# Trying substitutions in a nanobody against GTP cyclohydrolase 1

Target, GTP cyclohydrolase 1: MDLCEGGLAADVNYSGTASLCGSRSRPNDADIERAVSILISATGDDPMREGLVGTPERVARAWREWFGGYAIDPATLLTRTFGEALEYQDTIMLRAIPLTSTCEHHLAPITGFAHVAYRPASRVVGISKLSRLVDAFARRLQLQERLTRQIGQTLEDVLKPRGVAVVIEASHGCMSGRGVRQHGVSMVTHCWLGEFNDDQQLRRDLLAALPLGGTGR

Starting nanobody, numbered sequentially along the chain: QVQLVESGGGLVQAGGSLRLSCAVSGRTDNIGHVGWFRQAPGKEREFVAGIIWSQNIKYVADSAKGRFTISRDNAKNSVYLQMDSLKPEDTALYYCAAEDLSITDIRDVDDDFDYWGQGTQVTVSS

Co-folded model of the target and the binder:
């Protein structure tokens, strides 16, 4: 998200006006707490009852954590690399990366797992960087397909590998807690780049290695 | 906790060979990369070679290519650095390091390697 587009493109400090970018600054904790209290009241419950009186403050703190991904430039997670020449050219993969995100439509949770793989050309990153890359994009308001593509494209752009594969299997709160209440339903999305886009057997081999079809794995 | 113990350092003449060993013990089920680093007097610590524990994928720095080989012995939970055609410039304290995959929190500052050994000295005489 470009916070300075659409009238906030310049951080102009005019006397008598806030910067147009500054009008998009994050609310403080007090504003967030007030908004949460209003939402509690909208349920019909009492926001002052003992179990709820502290809830606005807890949610405000959790909110900053849940959406901390906006403060991270995901490409920077991949800049330190190891090995300038590889002796072995197979697929590096981290499976079952825990995924928690928030669907932008109803702010409902997206929960599940990401599987991230690449076939290096010359650069290798720490395996934990794959988890952190997923977290950086997941800790935002998201669509599962966009999240999948953002992870894959970032790997492609920074590492320039021979191929990238990203597979996300996740459940959406609006399917399990609203509407038809279908538990166990998950959505699977894919991003295939380079050799994974060109070679169907590579895609089949990768998918066969994944623990799909379960909410825990 | 993971513990790393290096061995195999020593004094060797230029052109000679040494084999360093890194014994990996403790909870090894979440190890990612295991790598060798070295630090010469007055210089910054630099990467030498690494291996992805579970996938046995190996990689080396340009300064080590063709001369150093990394390998893993699964039975002994050990990682080896075979150093051939040694040069005086290879003189350094060599460290083994390991990545802990169970540390997954997003953070501002992060080392790629969470565990470090005490180091083993390699001295190459001319």
């Amino acid at each position: 998200m470009d916070l300075c587009e659409g009238g906030l493109a310049a951080d102009v400090n005019y006397s008598g006006t806030a910067s147009l970018c500054g009008s998009r600054s994050r609310p403080n904790d007090a504003d967030i707490e007030r908004a949460v209290s209003i939402l509690i009241s909208a349920t019909g419950d009492d926001p002052m009852r003992e179990g709820l009186v502290g809830t606005p403050e807890r949610v405000a703190r959790a909110w900053r954590e849940w959406f901390g991904g906006y403060a991270i430039d995901p490409a920077t997670l991949l800049t330190r690399t190891f090995g300038e020449a590889l002796e072995y050219q197979d697929t590096i993969m981290l499976r079952a990366i825990p995924l928690t995100s928030t669907c932008e439509h109803h702010l409902a949770p997206i929960t599940g797992f990401a599987h991230v793989a690449y076939r290096p050309a010359s650069r290798v990153v720490g395996i934990s960087k794959l988890s952190r890359l997923v977290d950086a994009f997941a800790r935002r308001l998201q669509l599962q397909e966009r999240l999948t593509r953002q992870i894959g494209q970032t790997l492609e752009d920074v590492l320039k590998p021979r191929g990238v594969a990203v597979v996300i299997e996740a459940s959406h709160g609006c399917m399990s807690g609203r509407g038809v209440r279908q538990h166990g339903v998950s959505m699977v999305t894919h991003c295939w780049l380079g050799e994974f886009n060109d070679d169907q057997q590579l895609r089949r081999d990768l998918l066969a290695a994944l623990p799909l079809g379960g909410t825990g794995r | 906790q993971v513990q790393l113990v290096e061995s195999g350092g020593g004094l060797v003449q230029a052109g000679g060979s040494l084999r360093l060993s890194c014994a990996v013990s403790g909870r090894t089920d979440n190890i990612g990369h295991v790598g060798w680093f070295r630090q010469a007097p007055g210089k910054e610590r630099e990467f030498v070679a690494g291996i992805i524990w579970s996938q046995n994928i190996k990689y080396v720095a340009d300064s080590a290519k063709g001369r150093f080989t990394i390998s893993r012995d699964n039975a002994k939970n050990s990682v080896y650095l075979q150093m051939d055609s040694l040069k005086p410039e290879d003189t350094a304290l060599y460290y083994c390091a390991a990545e802990d995959l169970s540390i997954t929190d997003i953070r501002d500052v992060d080392d790629d390697f969470d565990y470090w050994g005490q180091g083993t000295q390699v001295t190459v005489s001319s």

The structures and binding effects described here may be plausible, but they were computed, not measured.

## Trial 1: E99R and D111E

Both substitutions fell in the binder's CDR3 loop. E99 lay against target G126, I127 and S128, hydrogen-bonding to the I127 and S128 backbone and the S128 side chain. Binder D111 only grazed target R132.

The pair was expected to reduce affinity sharply and was dropped. No reliable binding arrangement emerged, perhaps because arginine cannot accept hydrogen bonds as glutamate does.

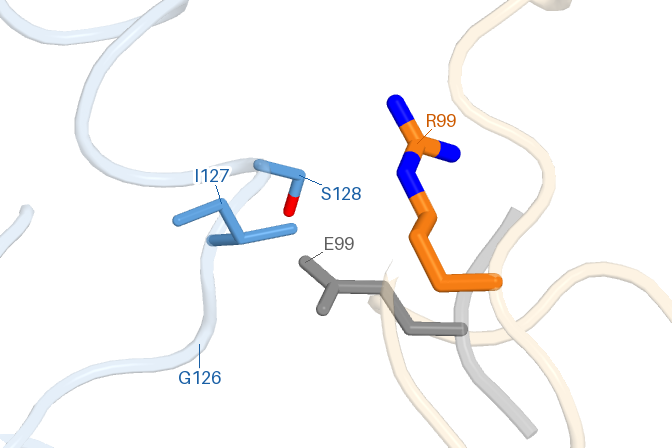
E99R, with the old side chain in gray, the new in orange and target G126, I127 and S128 in blue. In every panel, a dashed line is a polar contact in that particular model; the text goes by what most predictions agree on, which may be fewer bonds.

## Trial 2: Q55G and S102T

Binder Q55, in CDR2, hydrogen-bonded to the backbone of target T91 and M93, while S102, in CDR3, had no lasting contact.

Expected affinity hardly moved, and the starting design stayed. Neither new residue engaged the target, suggesting that the glutamine's hydrogen bonds were dispensable.

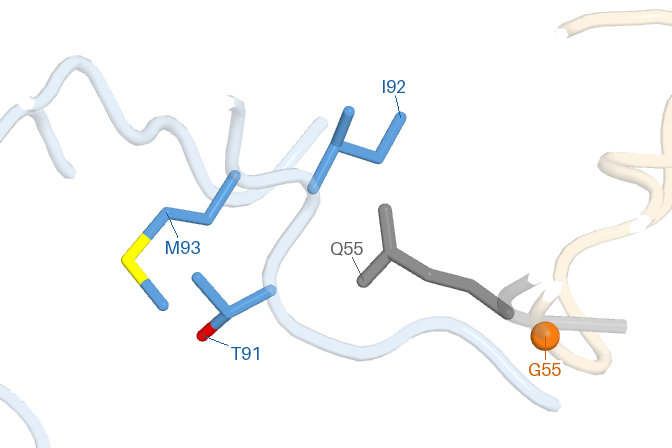
Q55G beside target T91, I92 and M93.

## Trial 3: Q55L and E99N

Leucine replaced the binder glutamine that bonded to target T91 and M93, and asparagine replaced the glutamate alongside target G126 to S128.

A large reduction in affinity was predicted, so neither was kept. The variant could not be placed with confidence. Since Q55 had seemed dispensable, suspicion fell on the shorter, uncharged N99, although the leucine could have contributed.

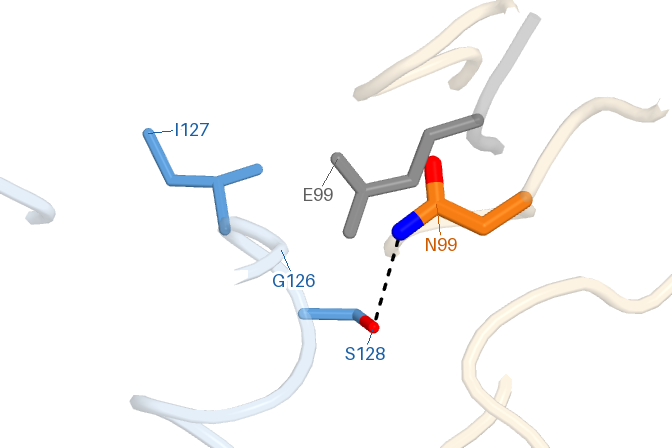
E99N with target G126, I127 and S128.

## Trial 4: H33L and I106G

In CDR1, H33 rested on target V125 to I127 and hydrogen-bonded to that stretch of backbone. In CDR3, I106 nestled among target I72, D135, A136 and R139.

These substitutions were expected to reduce affinity and were discarded. L33 only brushed target F82 and I127, and G106 made no stable contact, although binder F37 now met target F82. Losing a polar group at 33 or a hydrophobic side chain at 106 could each have been responsible.

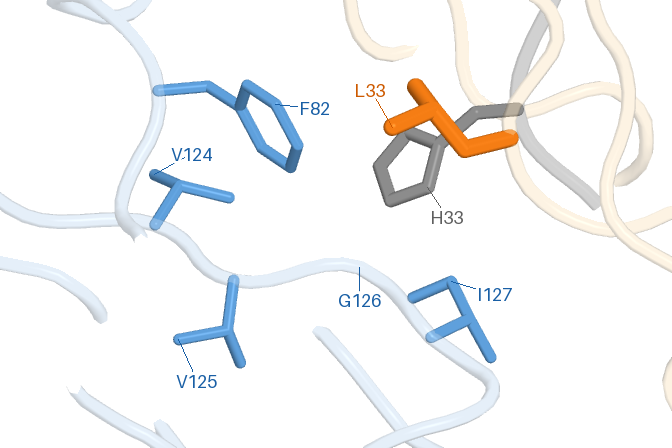
H33L among target F82 and V124 to I127.

## Trial 5: E99R

Binder E99, with its hydrogen bonds to target I127 and S128, was now replaced alone.

This was enough to reduce expected affinity greatly, and the glutamate stayed. Again no dependable complex emerged, so the loss in trial 1 did not require D111E. The target's backbone amides and serine hydroxyl probably suit a carboxylate, which accepts hydrogen bonds, better than a bulky, positive donor.

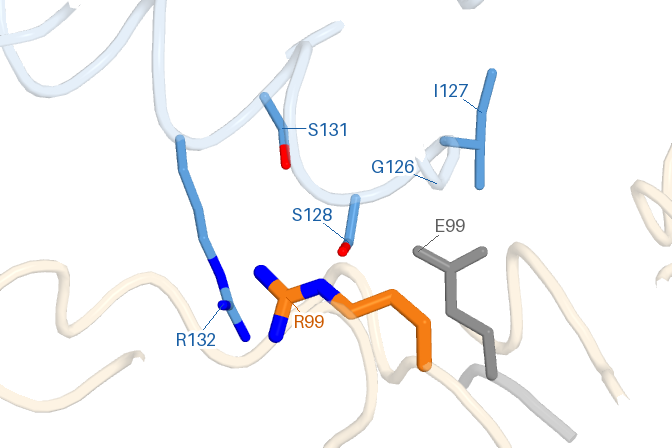
E99R near target G126 to S128, S131 and R132.

## Trial 6: K58R

K58, in the binder's CDR2, made only glancing contact with target L86 and E87.

Arginine was expected to enhance affinity, and this variant became the best design so far. R58 formed a salt bridge with target E87. As the charge was unchanged, the gain probably came from arginine's reach and its broad guanidinium group, which pairs well with a carboxylate.

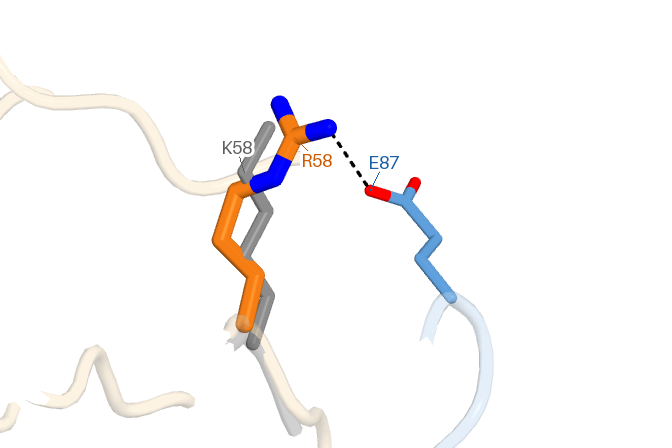
K58R and target E87.

## Trial 7: Y59P and F113Y

Two binder rings leaned on target F82: Y59 in CDR2, which also touched target V124, and F113 in CDR3.

Predicted affinity fell far below that of the best design so far, and both substitutions were rejected. No trustworthy placement was found. Proline removes the ring and a backbone hydrogen-bond donor and may have distorted the strand, but the added hydroxyl at 113 could also have mattered.

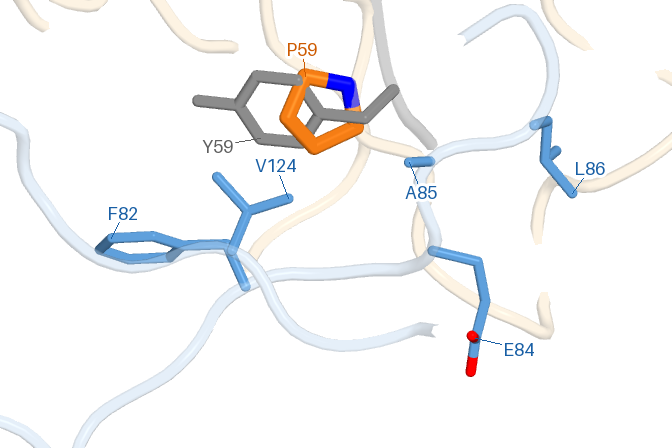
Y59P laid onto the earlier design's pose, with target F82, E84, A85, L86 and V124.

## Trial 8: R107E and V109P

Within CDR3, R107 skimmed target I72, and V109 sat against target R132.

Together the substitutions were expected to enhance affinity, and both joined K58R. E107 formed a salt bridge with target R139, while the P109 backbone hydrogen-bonded to target R132. Elsewhere, binder R58 gained a backbone hydrogen bond with target L86, binder K65 a salt bridge with target E84, and binder T104 contact with target S128. A negative charge plausibly suited this arginine-bearing surface, and proline may have stiffened the loop, but neither was tested alone.

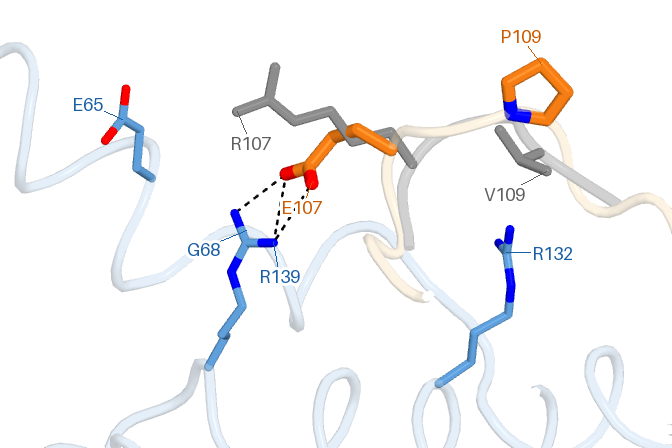
V109P and R107E with target E65, G68, R132 and R139.

## Trial 9: H33N and D112T

Binder H33 hydrogen-bonded to the backbone of target V125 and I127. D112, in CDR3, lay against target R80 and F82 and formed salt bridges with R80 and K129.

The prediction was enhanced affinity, and both were carried forward. N33 only skirted target V125 to I127, while T112 touched target F82 and K129 and hydrogen-bonded to the latter. Binder D110 also lost its bonds to target R80. With so much given up, the contacts did not explain the gain.

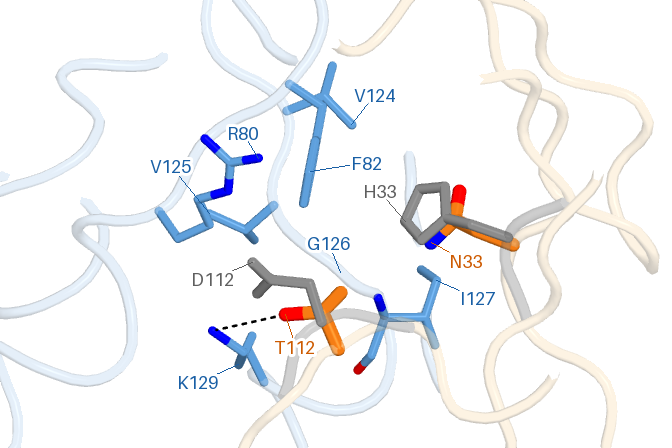
D112T and H33N with target R80, F82, V124 to I127 and K129.

## Trial 10: L101F

L101, in CDR3, rested against target I127 and S128.

Phenylalanine was expected to reduce affinity relative to the trial 9 design and was not adopted. It touched the same residues, so the contacts gave no clear reason. A rigid ring may simply have fitted less comfortably.

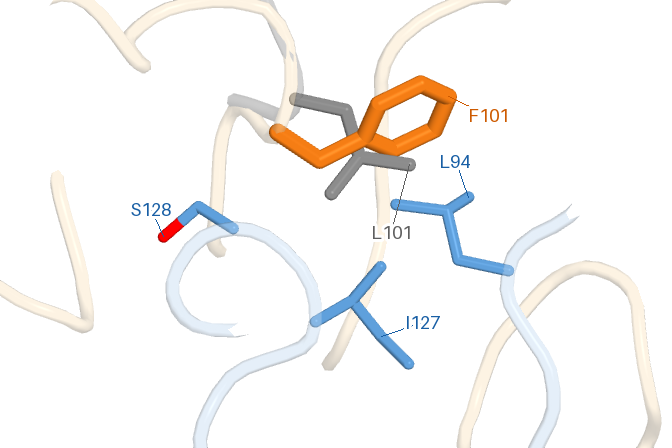
L101F beside target L94, I127 and S128.

## Trial 11: N33F

The binder's N33, in CDR1, was in light contact with target V125, G126 and I127.

Expected affinity dropped steeply, so asparagine remained. F33 reached target F82, but CDR2 suffered: binder Q55, I57 and Y59 lost their respective contacts with target M93, I92 and F82. The ring probably displaced that loop. Together with H33L, this suggested that hydrophobic residues suit the position poorly.

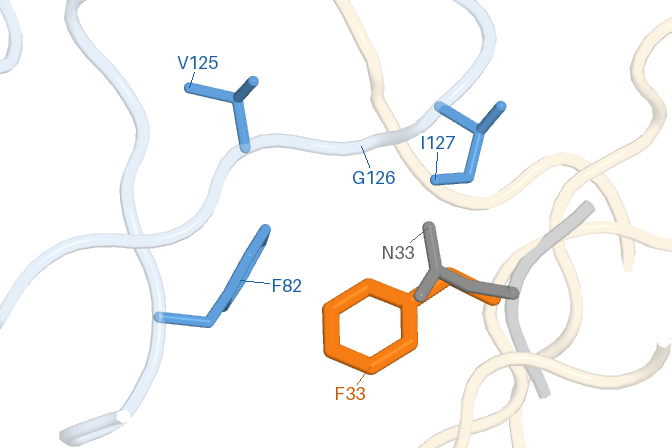
N33F with target F82, V125, G126 and I127.

## Trial 12: I52L and D105N

I52, in CDR2, spanned target I92 and I127. D105, in CDR3, made a salt bridge with target R139 and a backbone hydrogen bond to target R132, though it lay near the like-charged target D135.

The combination was expected to reduce affinity greatly and was set aside. L52 kept only target I127, N105 scarcely reached target R132, and binder I103 and T104 lost contacts too. Altered branching at 52, the missing charge at 105, or both may have outweighed any relief from repulsion.

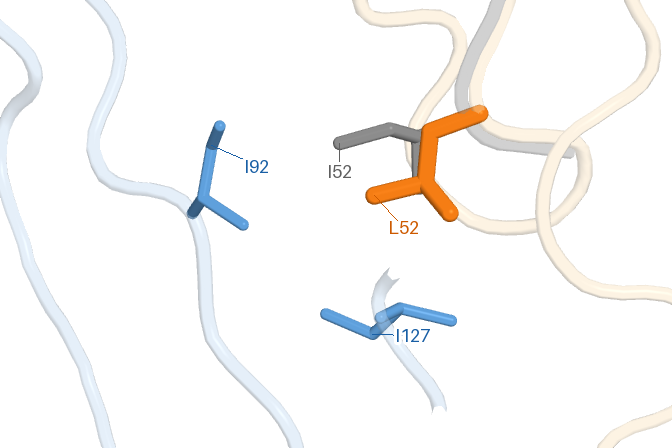
I52L with target I92 and I127.

## Trial 13: I52E and D108H

Binder I52 made hydrophobic contact with target I92 and I127, and the backbone of D108, in CDR3, hydrogen-bonded to target R132.

Neither substitution was retained, as predicted affinity was much reduced. The variant had no convincing bound position. Burying a carboxylate between isoleucines was probably costly, and removing an acid near the target's arginine may have added to the penalty.

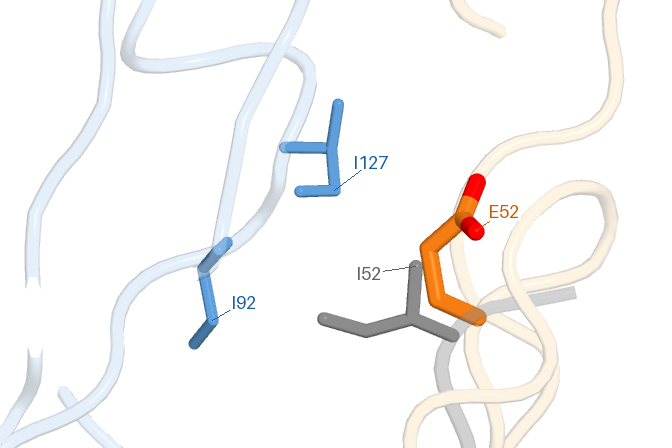
I52E with target I92 and I127.

## Trial 14: I106Y

In the best design so far, binder I106 touched target I72, R132, D135, A136 and R139, and its backbone hydrogen-bonded to D135.

Tyrosine was expected to leave affinity about the same, so isoleucine stayed. Y106 retained only target R132, and binder I103 and T104 lost contacts. However, binder P109 gained target T76 and L77 and a backbone hydrogen bond to target K129. The loop apparently shifted, trading one set of contacts for another.

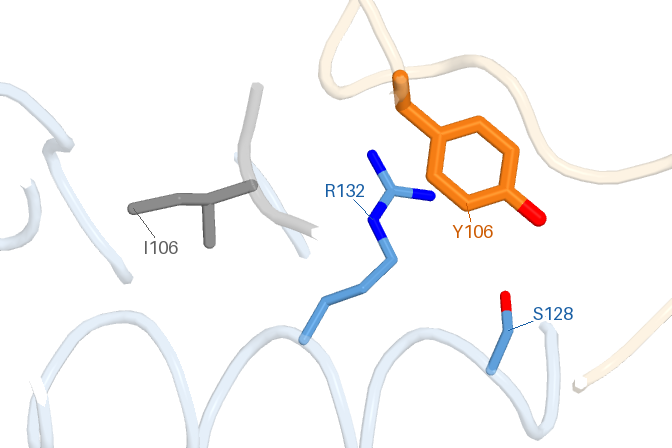
I106Y with target S128 and R132, the old binder laid onto the new pose.

## Trial 15: Y59F and I106F

Binder Y59 lay against target F82 and V124, and binder I106 occupied the patch around target I72 and A136.

Reduced affinity was expected, and the pair was not kept. Both phenylalanines preserved most or all of their neighbors, though F106 lost target R132 and the hydrogen bond to D135. Elsewhere, binder N33, P109 and D111 gained contacts, while F47, E99 and T104 lost some. These mixed changes singled out neither substitution.

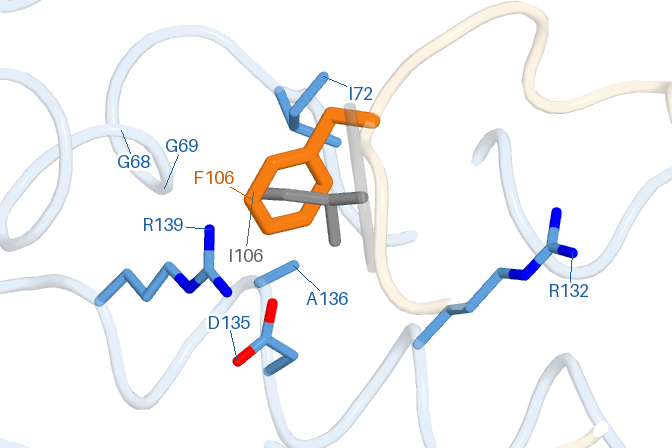
I106F among target G68, G69, I72, R132, D135, A136 and R139.

## The final design and what the predictions favor

The overall best design came from trial 9 and carried H33N, K58R, R107E, V109P and D112T. Together these were expected to enhance affinity greatly over the start.

Final sequence: QVQLVESGGGLVQAGGSLRLSCAVSGRTDNIGNVGWFRQAPGKEREFVAGIIWSQNIRYVADSAKGRFTISRDNAKNSVYLQMDSLKPEDTALYYCAAEDLSITDIEDPDDTFDYWGQGTQVTVSS

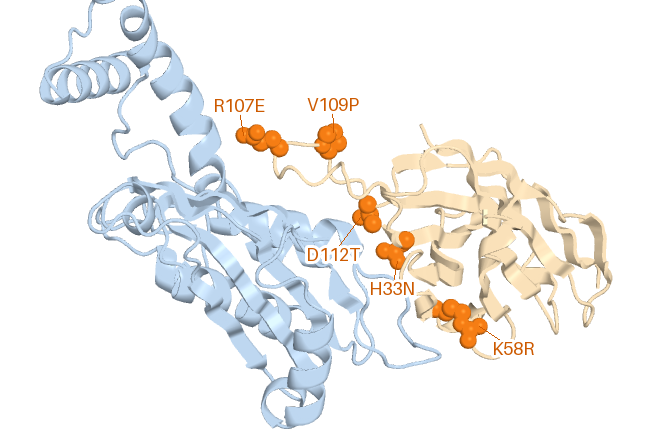
The final complex, with the target pale blue, the binder pale orange and side chains that differ from the start as orange spheres.

The predictions favor glutamate at binder position 99 to hydrogen-bond with target I127 and S128, supported by the aliphatic binder residues I52 and L101. Binder F37, F47, Y59 and F113 supply aromatic rings around target F82. Complementary charges are also favored: binder R58 opposite target E87, and an acidic CDR3 (D105, E107 and D110) facing target K129, R132 and R139. Binder P109 was favored together with E107, and the small, polar N33 and T112 as another pair.

The predictions argue against replacing binder E99 or putting phenylalanine at 33 or 101. On weaker evidence from paired substitutions, they also disfavor altering I52, neutralizing D105, and placing proline at 59 or glycine at 106. Glycine at 55 with threonine at 102, or tyrosine at 106, appears tolerable but brings no expected gain.